# Fitting a minibinder to a PemK/MazF toxin

The surface this binder covers is a group of β-strands and their neighboring loops, where tryptophan, methionine, leucine and valine lie among positively charged arginines and lysines. It belongs to a PemK/MazF family toxin from a type II toxin-antitoxin system of Eubacteriales. Every structure and outcome described here is computed, and none rests on a binding measurement.

Target sequence: MKKKDKDKRYCRGDLVWVDLGHHFEKHVQAGRRLCLIVSTDKGNNTVFTVMPGTSKLEKADFPVHVTVRKYDTKGGMAKTTVFMAEQLVTVDRQDILMKVGCVNKDSGVMEKINSVIKRQLEIE

Starting minibinder, 70 residues: NPFLSEGESQNQIFDENMAEIAKEYLEWLENGQDGGKFDPSKEYMVNIVLYLLEIDPEFAKRAAEFKAAQ

Backbone model:
């Protein structure tokens, strides 16, 4: 019998805990991180592109970061979180630990997320 | 450089969130599946409990002991 969380499909806009692994003395985000799924649902299945977050609010003032507050989301995002487009990473479904929420479609947050991804990647 | 922030290797928030939900669930079991902050209608709480039951043998043992005491 499958566990309830394992039966759920992960979608763009979902907030998930991800095991990004250990990166001793590296400049990428590591450890278990709250991430936002940003890849297209047309392809989302076994691999996902995610945008890692941090609760370090001093990172809010970066041009490719987006601050997301609890009321912009549904579910149990524990703290205001800054998502970082320069840290975009592809992960395997096996590294997604569980879903804890999603961005509210009417919050305007995904539009801001799109804008910083375009800025990071030099897309007009 | 405004387009680059330092990488982070440690994250206490995950551990704190897991510990909080674990404690709330065990209290809920101890009270006969009632009371406290654990709410089985909150999907994210259930997802966290299911994860903890899978990966944390001490949590699974504690939950089973409270259920057996009912």
């Amino acid at each position: 019998m499958k566990k309830k969380d394992k039966d759920k499909r992960y979608c763009r806009g979902d907030l998930v805990w991800v095991d990004l692994g250990h990166h001793f003395e590296k400049h990428v985000q590591a450890g278990r991180r709250l991430c936002l799924i940003v890849s297209t649902d047309k392809g989302n299945n076994t691999v996902f592109t995610v945008m890692p977050g941090t609760s370090k609010l001093e990172k809010a003032d970066f041009p490719v970061h987006v601050t997301v507050r609890k009321y912009d989301t549904k579910g149990g995002m524990a703290k205001t979180t800054v998502f970082m487009a320069e840290q975009l990473v592809t992960v395997d479904r096996q590294d997604i630990l569980m879903k804890v929420g999603c961005v509210n479609k009417d919050s305007g947050v995904m539009e801001k997320i799109n804008s910083v991804i375009k800025r990071q990647l030099e897309i007009e | 450089n405004p387009f680059l922030s330092e990488g982070e290797s440690q994250n206490q928030i995950f551990d704190e969130n897991m510990a909080e939900i674990a404690k709330e669930y065990l209290e809920w079991l101890e009270n006969g599946q009632d009371g406290g902050k654990f709410d089985p209608s909150k999907e994210y709480m259930v997802n966290i409990v299911l994860y903890l039951l899978e990966i944390d043998p001490e949590f699974a043992k504690r939950a089973a002991e409270f259920k057996a005491a009912q």

Each step makes one substitution in the parent, the best design up to that point, and is judged against it.

## Helix 2 and the start of helix 1

What does I48M, in the binder's helix 2, do to binding? It is predicted to weaken it. In the parent, I48 rests against the target's M98 and V100. Methionine keeps only the M98 contact, and the binder's M18, N47 and Y51 all lose touch with M98, although its F14 gains a contact there. The compact, branched isoleucine probably holds this hydrophobic cluster together better than a flexible chain does, and I48 stays.

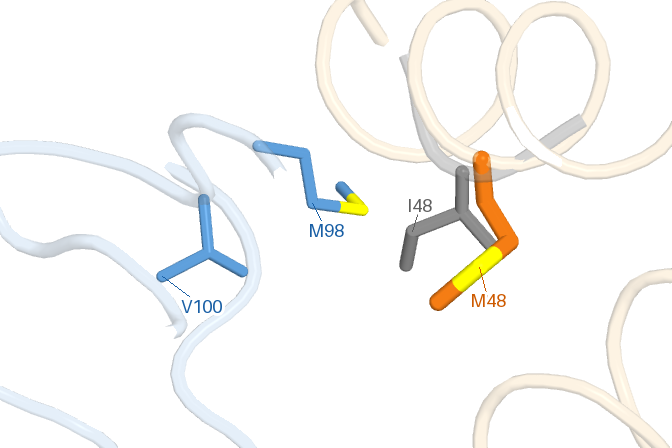
I48M beside target M98 and V100, with the old side chain in gray, the new one in orange and target residues in blue. Only one of the repeated predictions is pictured each time, with dashes for its possible hydrogen bonds; the text follows the consensus of the predictions, so the two can differ.

How does E8Y, near the start of helix 1, compare with the parent? The variant is expected to be a much weaker binder. The binder's E8 forms salt bridges with target R33 and K59, hydrogen-bonds to Q29 and T54, and lies against K56. With tyrosine, the binder cannot be placed reliably on the target. Lost charge or added bulk could be responsible.

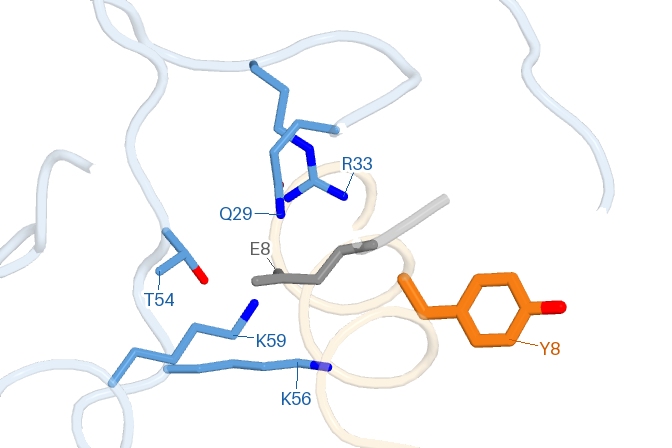
E8Y with target Q29, R33, T54, K56 and K59.

What follows from reversing a charge in helix 2 with E43R? The substitution is computed to be strongly unfavorable. The parent's E43 makes a salt bridge with the target's K8, while the arginine variant yields no dependable model of the complex. A likely reason is that an attraction has become a repulsion between two positive side chains.

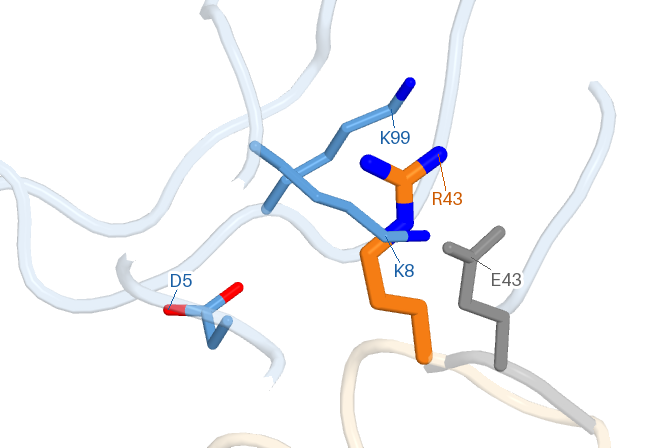
E43R with target D5, K8 and K99.

One position along, what is the effect of Y44L? It is predicted to weaken binding greatly. The binder's Y44 lies over target G75, G76 and V100, and no convincing bound arrangement emerges with leucine. Glycines leave their backbone exposed, a surface that a flat ring can cover well. Leucine is hydrophobic too, but presumably lacks the shape and reach for it.

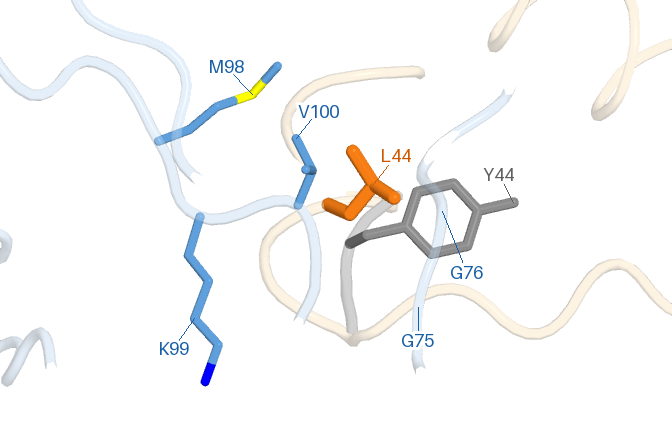
Y44L with target G75, G76, M98, K99 and V100.

How does Y51R fare, farther down helix 2? This design is expected to be a far weaker binder. The parent's Y51 sits against target L97 and M98, whereas the variant has no well-defined position on the target. Arginine replaces a broad aromatic face with a flexible, charged chain, which seems a poor match for these nonpolar partners.

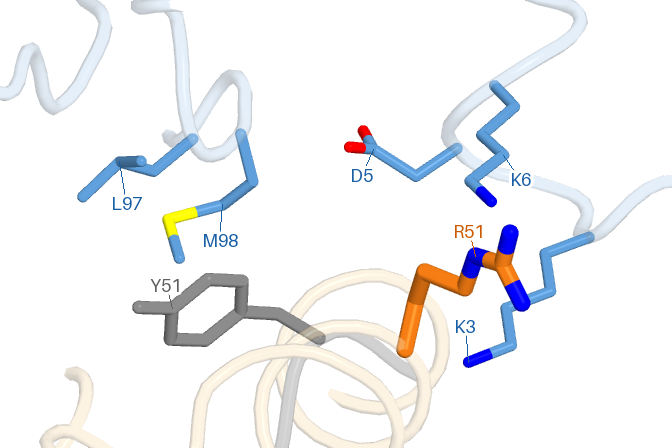
Y51R with target K3, D5, K6, L97 and M98.

What happens when position 43 takes lysine, in E43K? The change is computed to be highly unfavorable. Lysine cannot reproduce the salt bridge to target K8, and the modelled complex is again uncertain. Two differently shaped positive residues give the same result, which points to charge, though it does not separate the loss of an attraction from the gain of a repulsion.

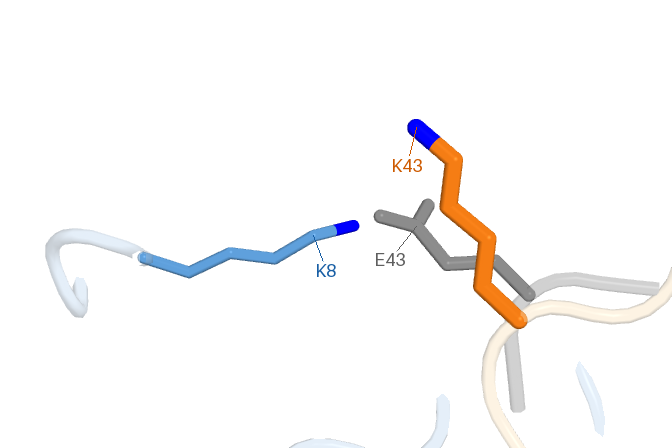
E43K with target K8.

What does G7W do at the beginning of helix 1? It is predicted to weaken binding by a wide margin. The binder's G7 shares a backbone-to-backbone hydrogen bond with target H27, and the tryptophan variant finds no reliable fit. Glycine allows close approach and unusual backbone angles, either of which a large ring system may prevent. The starting design is still the parent.

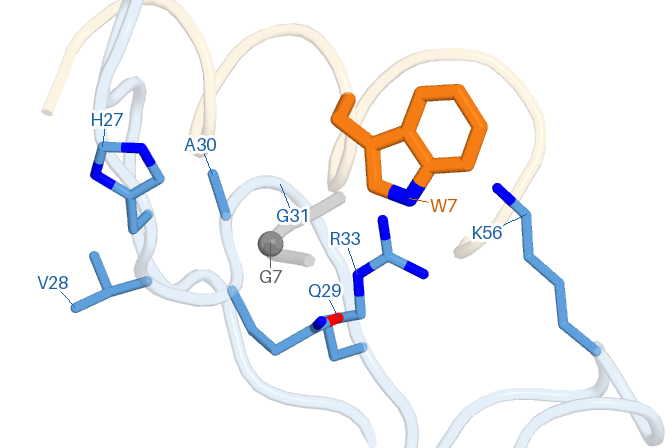
G7W with target H27, V28, Q29, A30, G31, R33 and K56.

## Helices 1 and 2 and the loop between them

How does the design respond to D34K, in the loop joining these helices? It is expected to be a stronger binder. Neither the aspartate nor the lysine makes a lasting contact with the target, so direct contacts do not explain the gain. An effect on the loop's conformation or on the binder's overall charge is possible. K34 is carried forward in the new parent.

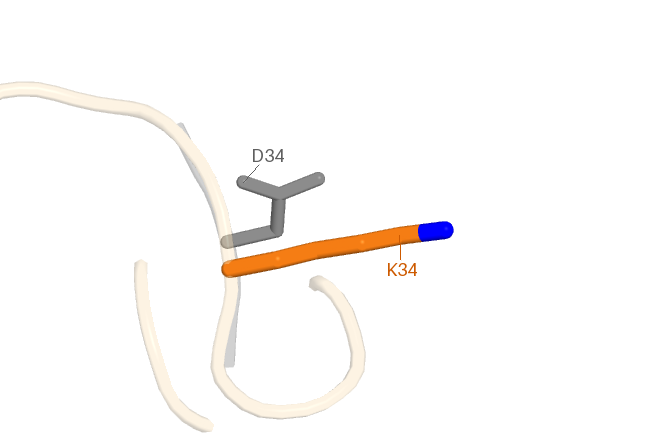
D34K, with no target residue near enough to be drawn.

What comes of Y44Q in helix 2? It is computed to be very unfavorable. Glutamine removes the ring that covers target G75, G76 and V100, and the binder's placement becomes unreliable. A polar and a nonpolar replacement have now both fared badly, suggesting that the size and flatness of tyrosine matter here.

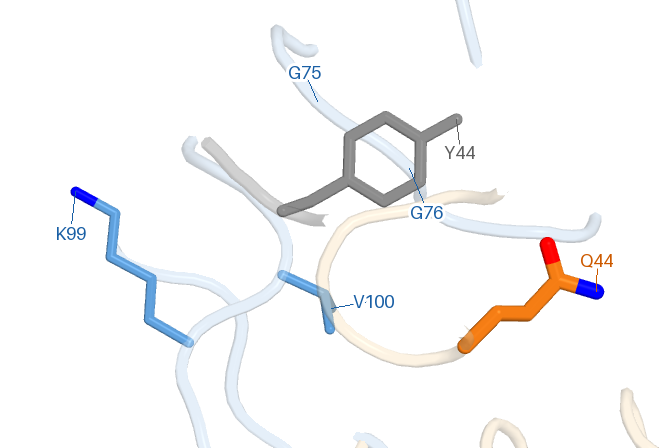
Y44Q with target G75, G76, K99 and V100.

In helix 1, what is the result of exchanging one small polar residue for another with N11T? The exchange is predicted to weaken binding sharply. The parent's N11 hydrogen-bonds to the backbone of target R32, and no trustworthy complex is obtained with threonine. Its hydroxyl sits closer to the main chain than the asparagine amide and may not reach, while its branching may also strain the helix.

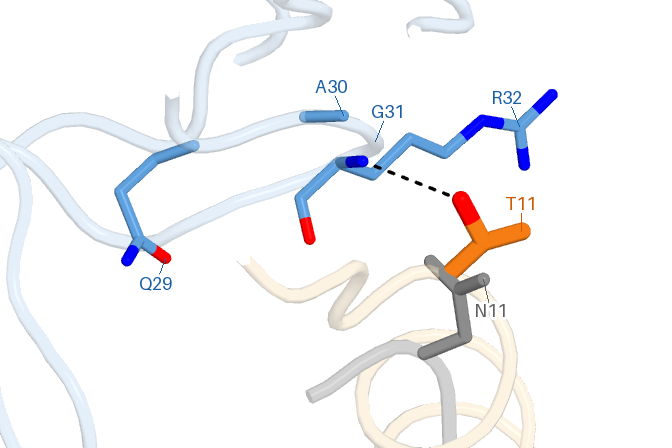
N11T with target Q29, A30, G31 and R32.

How does an aromatic ring fare in helix 2, with I48F? The variant is expected to be a much weaker binder. Like isoleucine, F48 touches target M98 and V100, but the binder shifts. Its Q10 gains contacts with target W17 and R33, while its M18 and N47 lose theirs with M98. The same losses accompany I48M, so isoleucine appears to fill this space in a way that lets its neighbors pack as well.

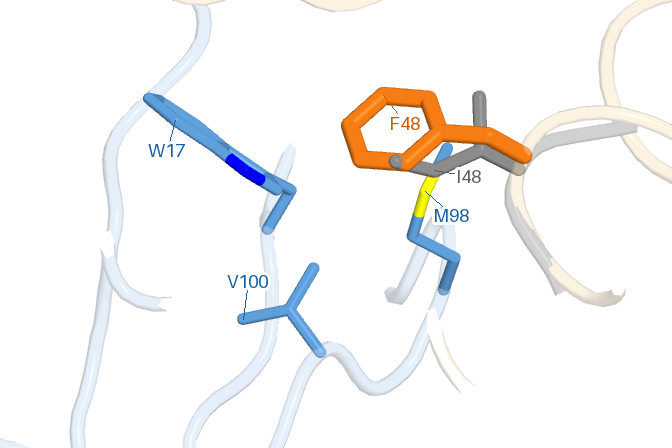
I48F with target W17, M98 and V100.

What does a large side chain do at position 11, in N11W? It is computed to be strongly unfavorable. The amide that bonds to the backbone of target R32 is gone, and the variant settles into no clear binding mode. Together with N11T, this suggests a site that needs a small polar group at a particular distance from the helix.

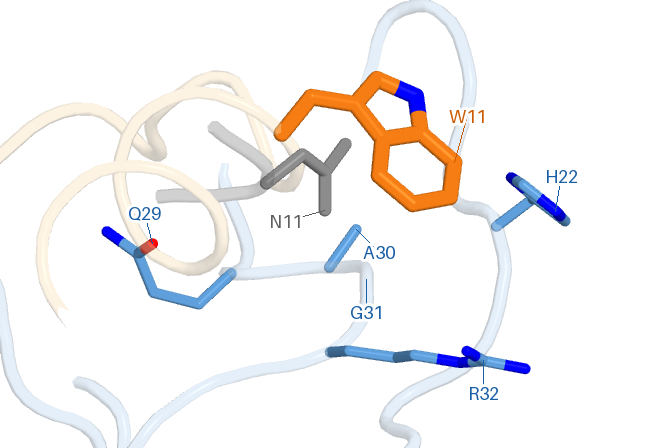
N11W with target H22, Q29, A30, G31 and R32.

## Along the face of helix 1

What is the effect of the shorter, neutral side chain in E8N? It is predicted to weaken binding greatly. In the present parent, E8 only grazes target Q29, yet asparagine leaves the complex poorly defined. So slight a contact does not account for so large a loss. Both E8N and E8Y remove a negative charge near a positive part of the target, so longer-range attraction may be involved.

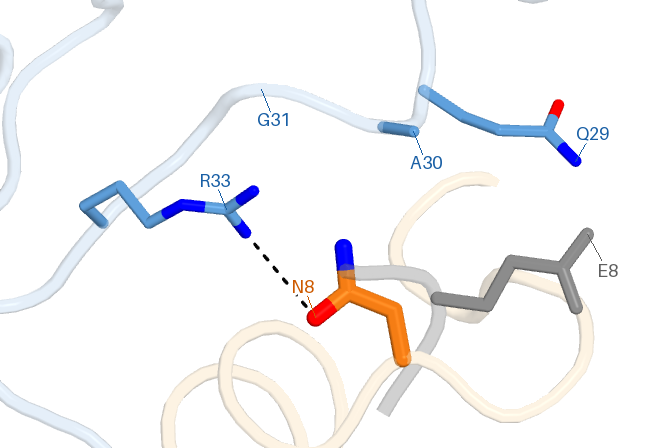
E8N with target Q29, A30, G31 and R33.

How does N11D compare with the parent? This design is expected to be a stronger binder. D11 keeps the hydrogen bond to the backbone of target R32 and adds a salt bridge to that residue's side chain. The binder also shifts, and its Q10 now lies against target R33 and hydrogen-bonds to the backbone of L34. Unlike threonine or tryptophan, aspartate closely matches the shape of asparagine, which probably lets it keep the fit while supplying a complementary charge. D11 joins K34 in the parent.

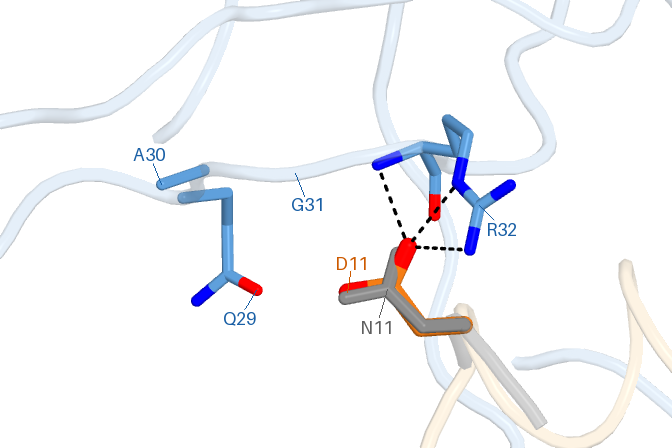
N11D with target Q29, A30, G31 and R32.

Two turns farther along the helix, what does M18R do? It is computed to be highly unfavorable. The binder's M18 touches target M98, as do its N47, I48 and Y51, and with arginine no reliable bound structure is found. A charge is probably hard to accommodate in this largely nonpolar cluster, and the nearby target R32 may repel it.

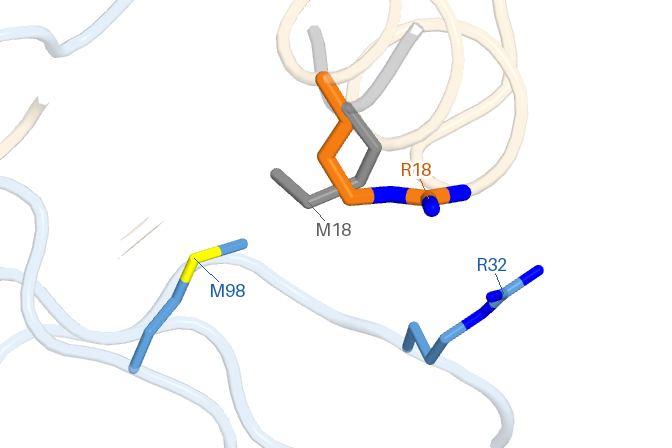
M18R with target R32 and M98.

What follows from lengthening a side chain by one methylene group with N17Q? The substitution is predicted to strengthen binding. The binder's N17 scarcely reaches target W17 and G76, whereas Q17 hydrogen-bonds to W17 and to the backbone of G76. The amide is the same, so the extra reach is the likely source of the gain. Q17 is kept alongside D11 and K34.

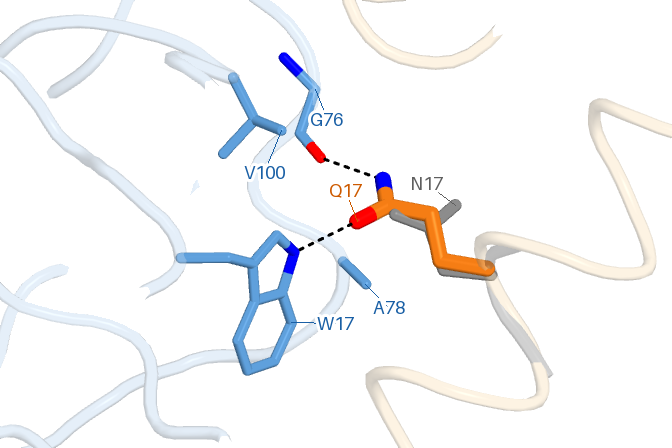
N17Q with target W17, G76, A78 and V100.

## The N-terminal loop and helix 3

How does E6S, in the loop before helix 1, affect the design? It is computed to be roughly neutral. The backbone of E6 hydrogen-bonds to target K59 in the starting design, but in the present parent E6 has no persistent target contact, and serine makes none either. This glutamate seems to contribute little, and the parent is retained.

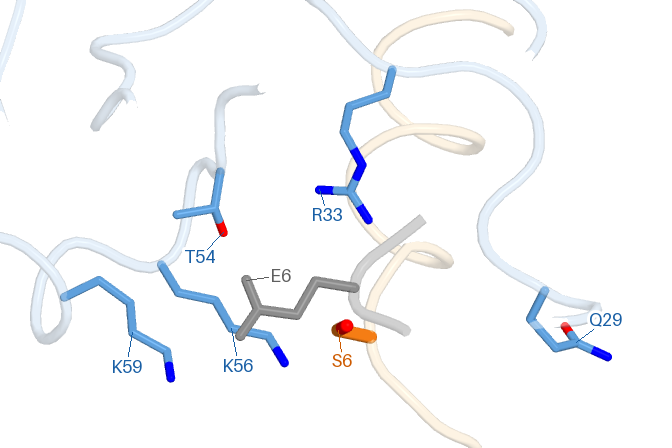
E6S with target Q29, R33, T54, K56 and K59.

What does F66I do in helix 3? It is predicted to leave binding about the same. Neither phenylalanine nor isoleucine stays in contact with the target, which fits an exchange of hydrophobic residues away from the interface. The parent keeps F66.

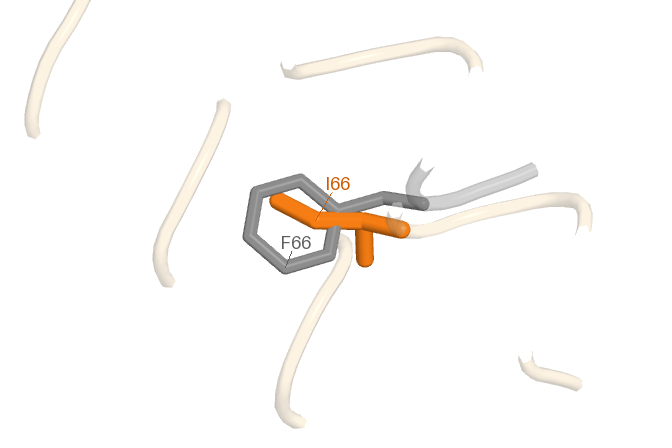
F66I, with no target residue close enough to be shown.

## The interface as a whole

The best design carries N11D, N17Q and D34K. It is expected to be a far stronger binder than the starting design, and its interface is modelled with confidence.

Final sequence: NPFLSEGESQDQIFDEQMAEIAKEYLEWLENGQKGGKFDPSKEYMVNIVLYLLEIDPEFAKRAAEFKAAQ

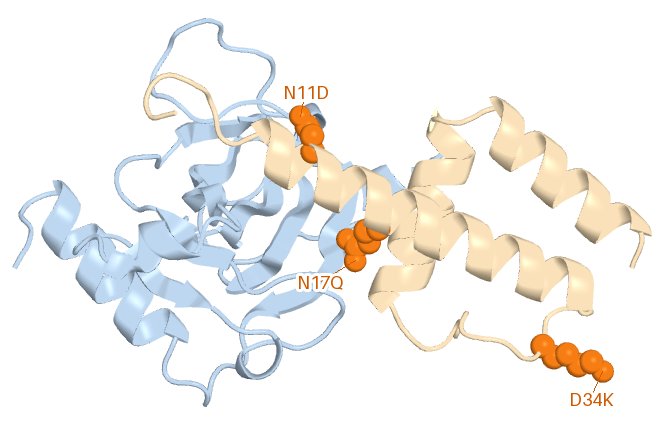
The final complex, with the target in pale blue, the binder in pale orange and the side chains from N11D, N17Q and D34K as orange spheres.

On helix 1, the predictions favor polar side chains of matching length and charge. The binder's D11 and D15 pair with target R32, Q10 bonds to the backbone of target L34, and Q17 is long enough to reach target W17 and G76. Among them, the hydrophobic I13 and F14 lie against target W17. Positions 10, 13, 14 and 15 are not varied here, so their roles rest on modelled contacts alone.

Around target L97, M98 and V100, the predictions favor closely fitted nonpolar groups on the binder: methionine at 18, isoleucine at 48, and tyrosine rings at 44 and 51, with N47 adding hydrogen bonds to target K8 and the backbone of K99. They also favor keeping the binder's G7, E8, K34 and E43, although none is among the final design's steady contacts.

The changes they disfavor are a positive charge at binder position 18, 43 or 51, loss of the acid at 8 or the ring at 44, bulk at 7, a departure from the asparagine or aspartate shape at 11, and a longer or larger side chain at 48.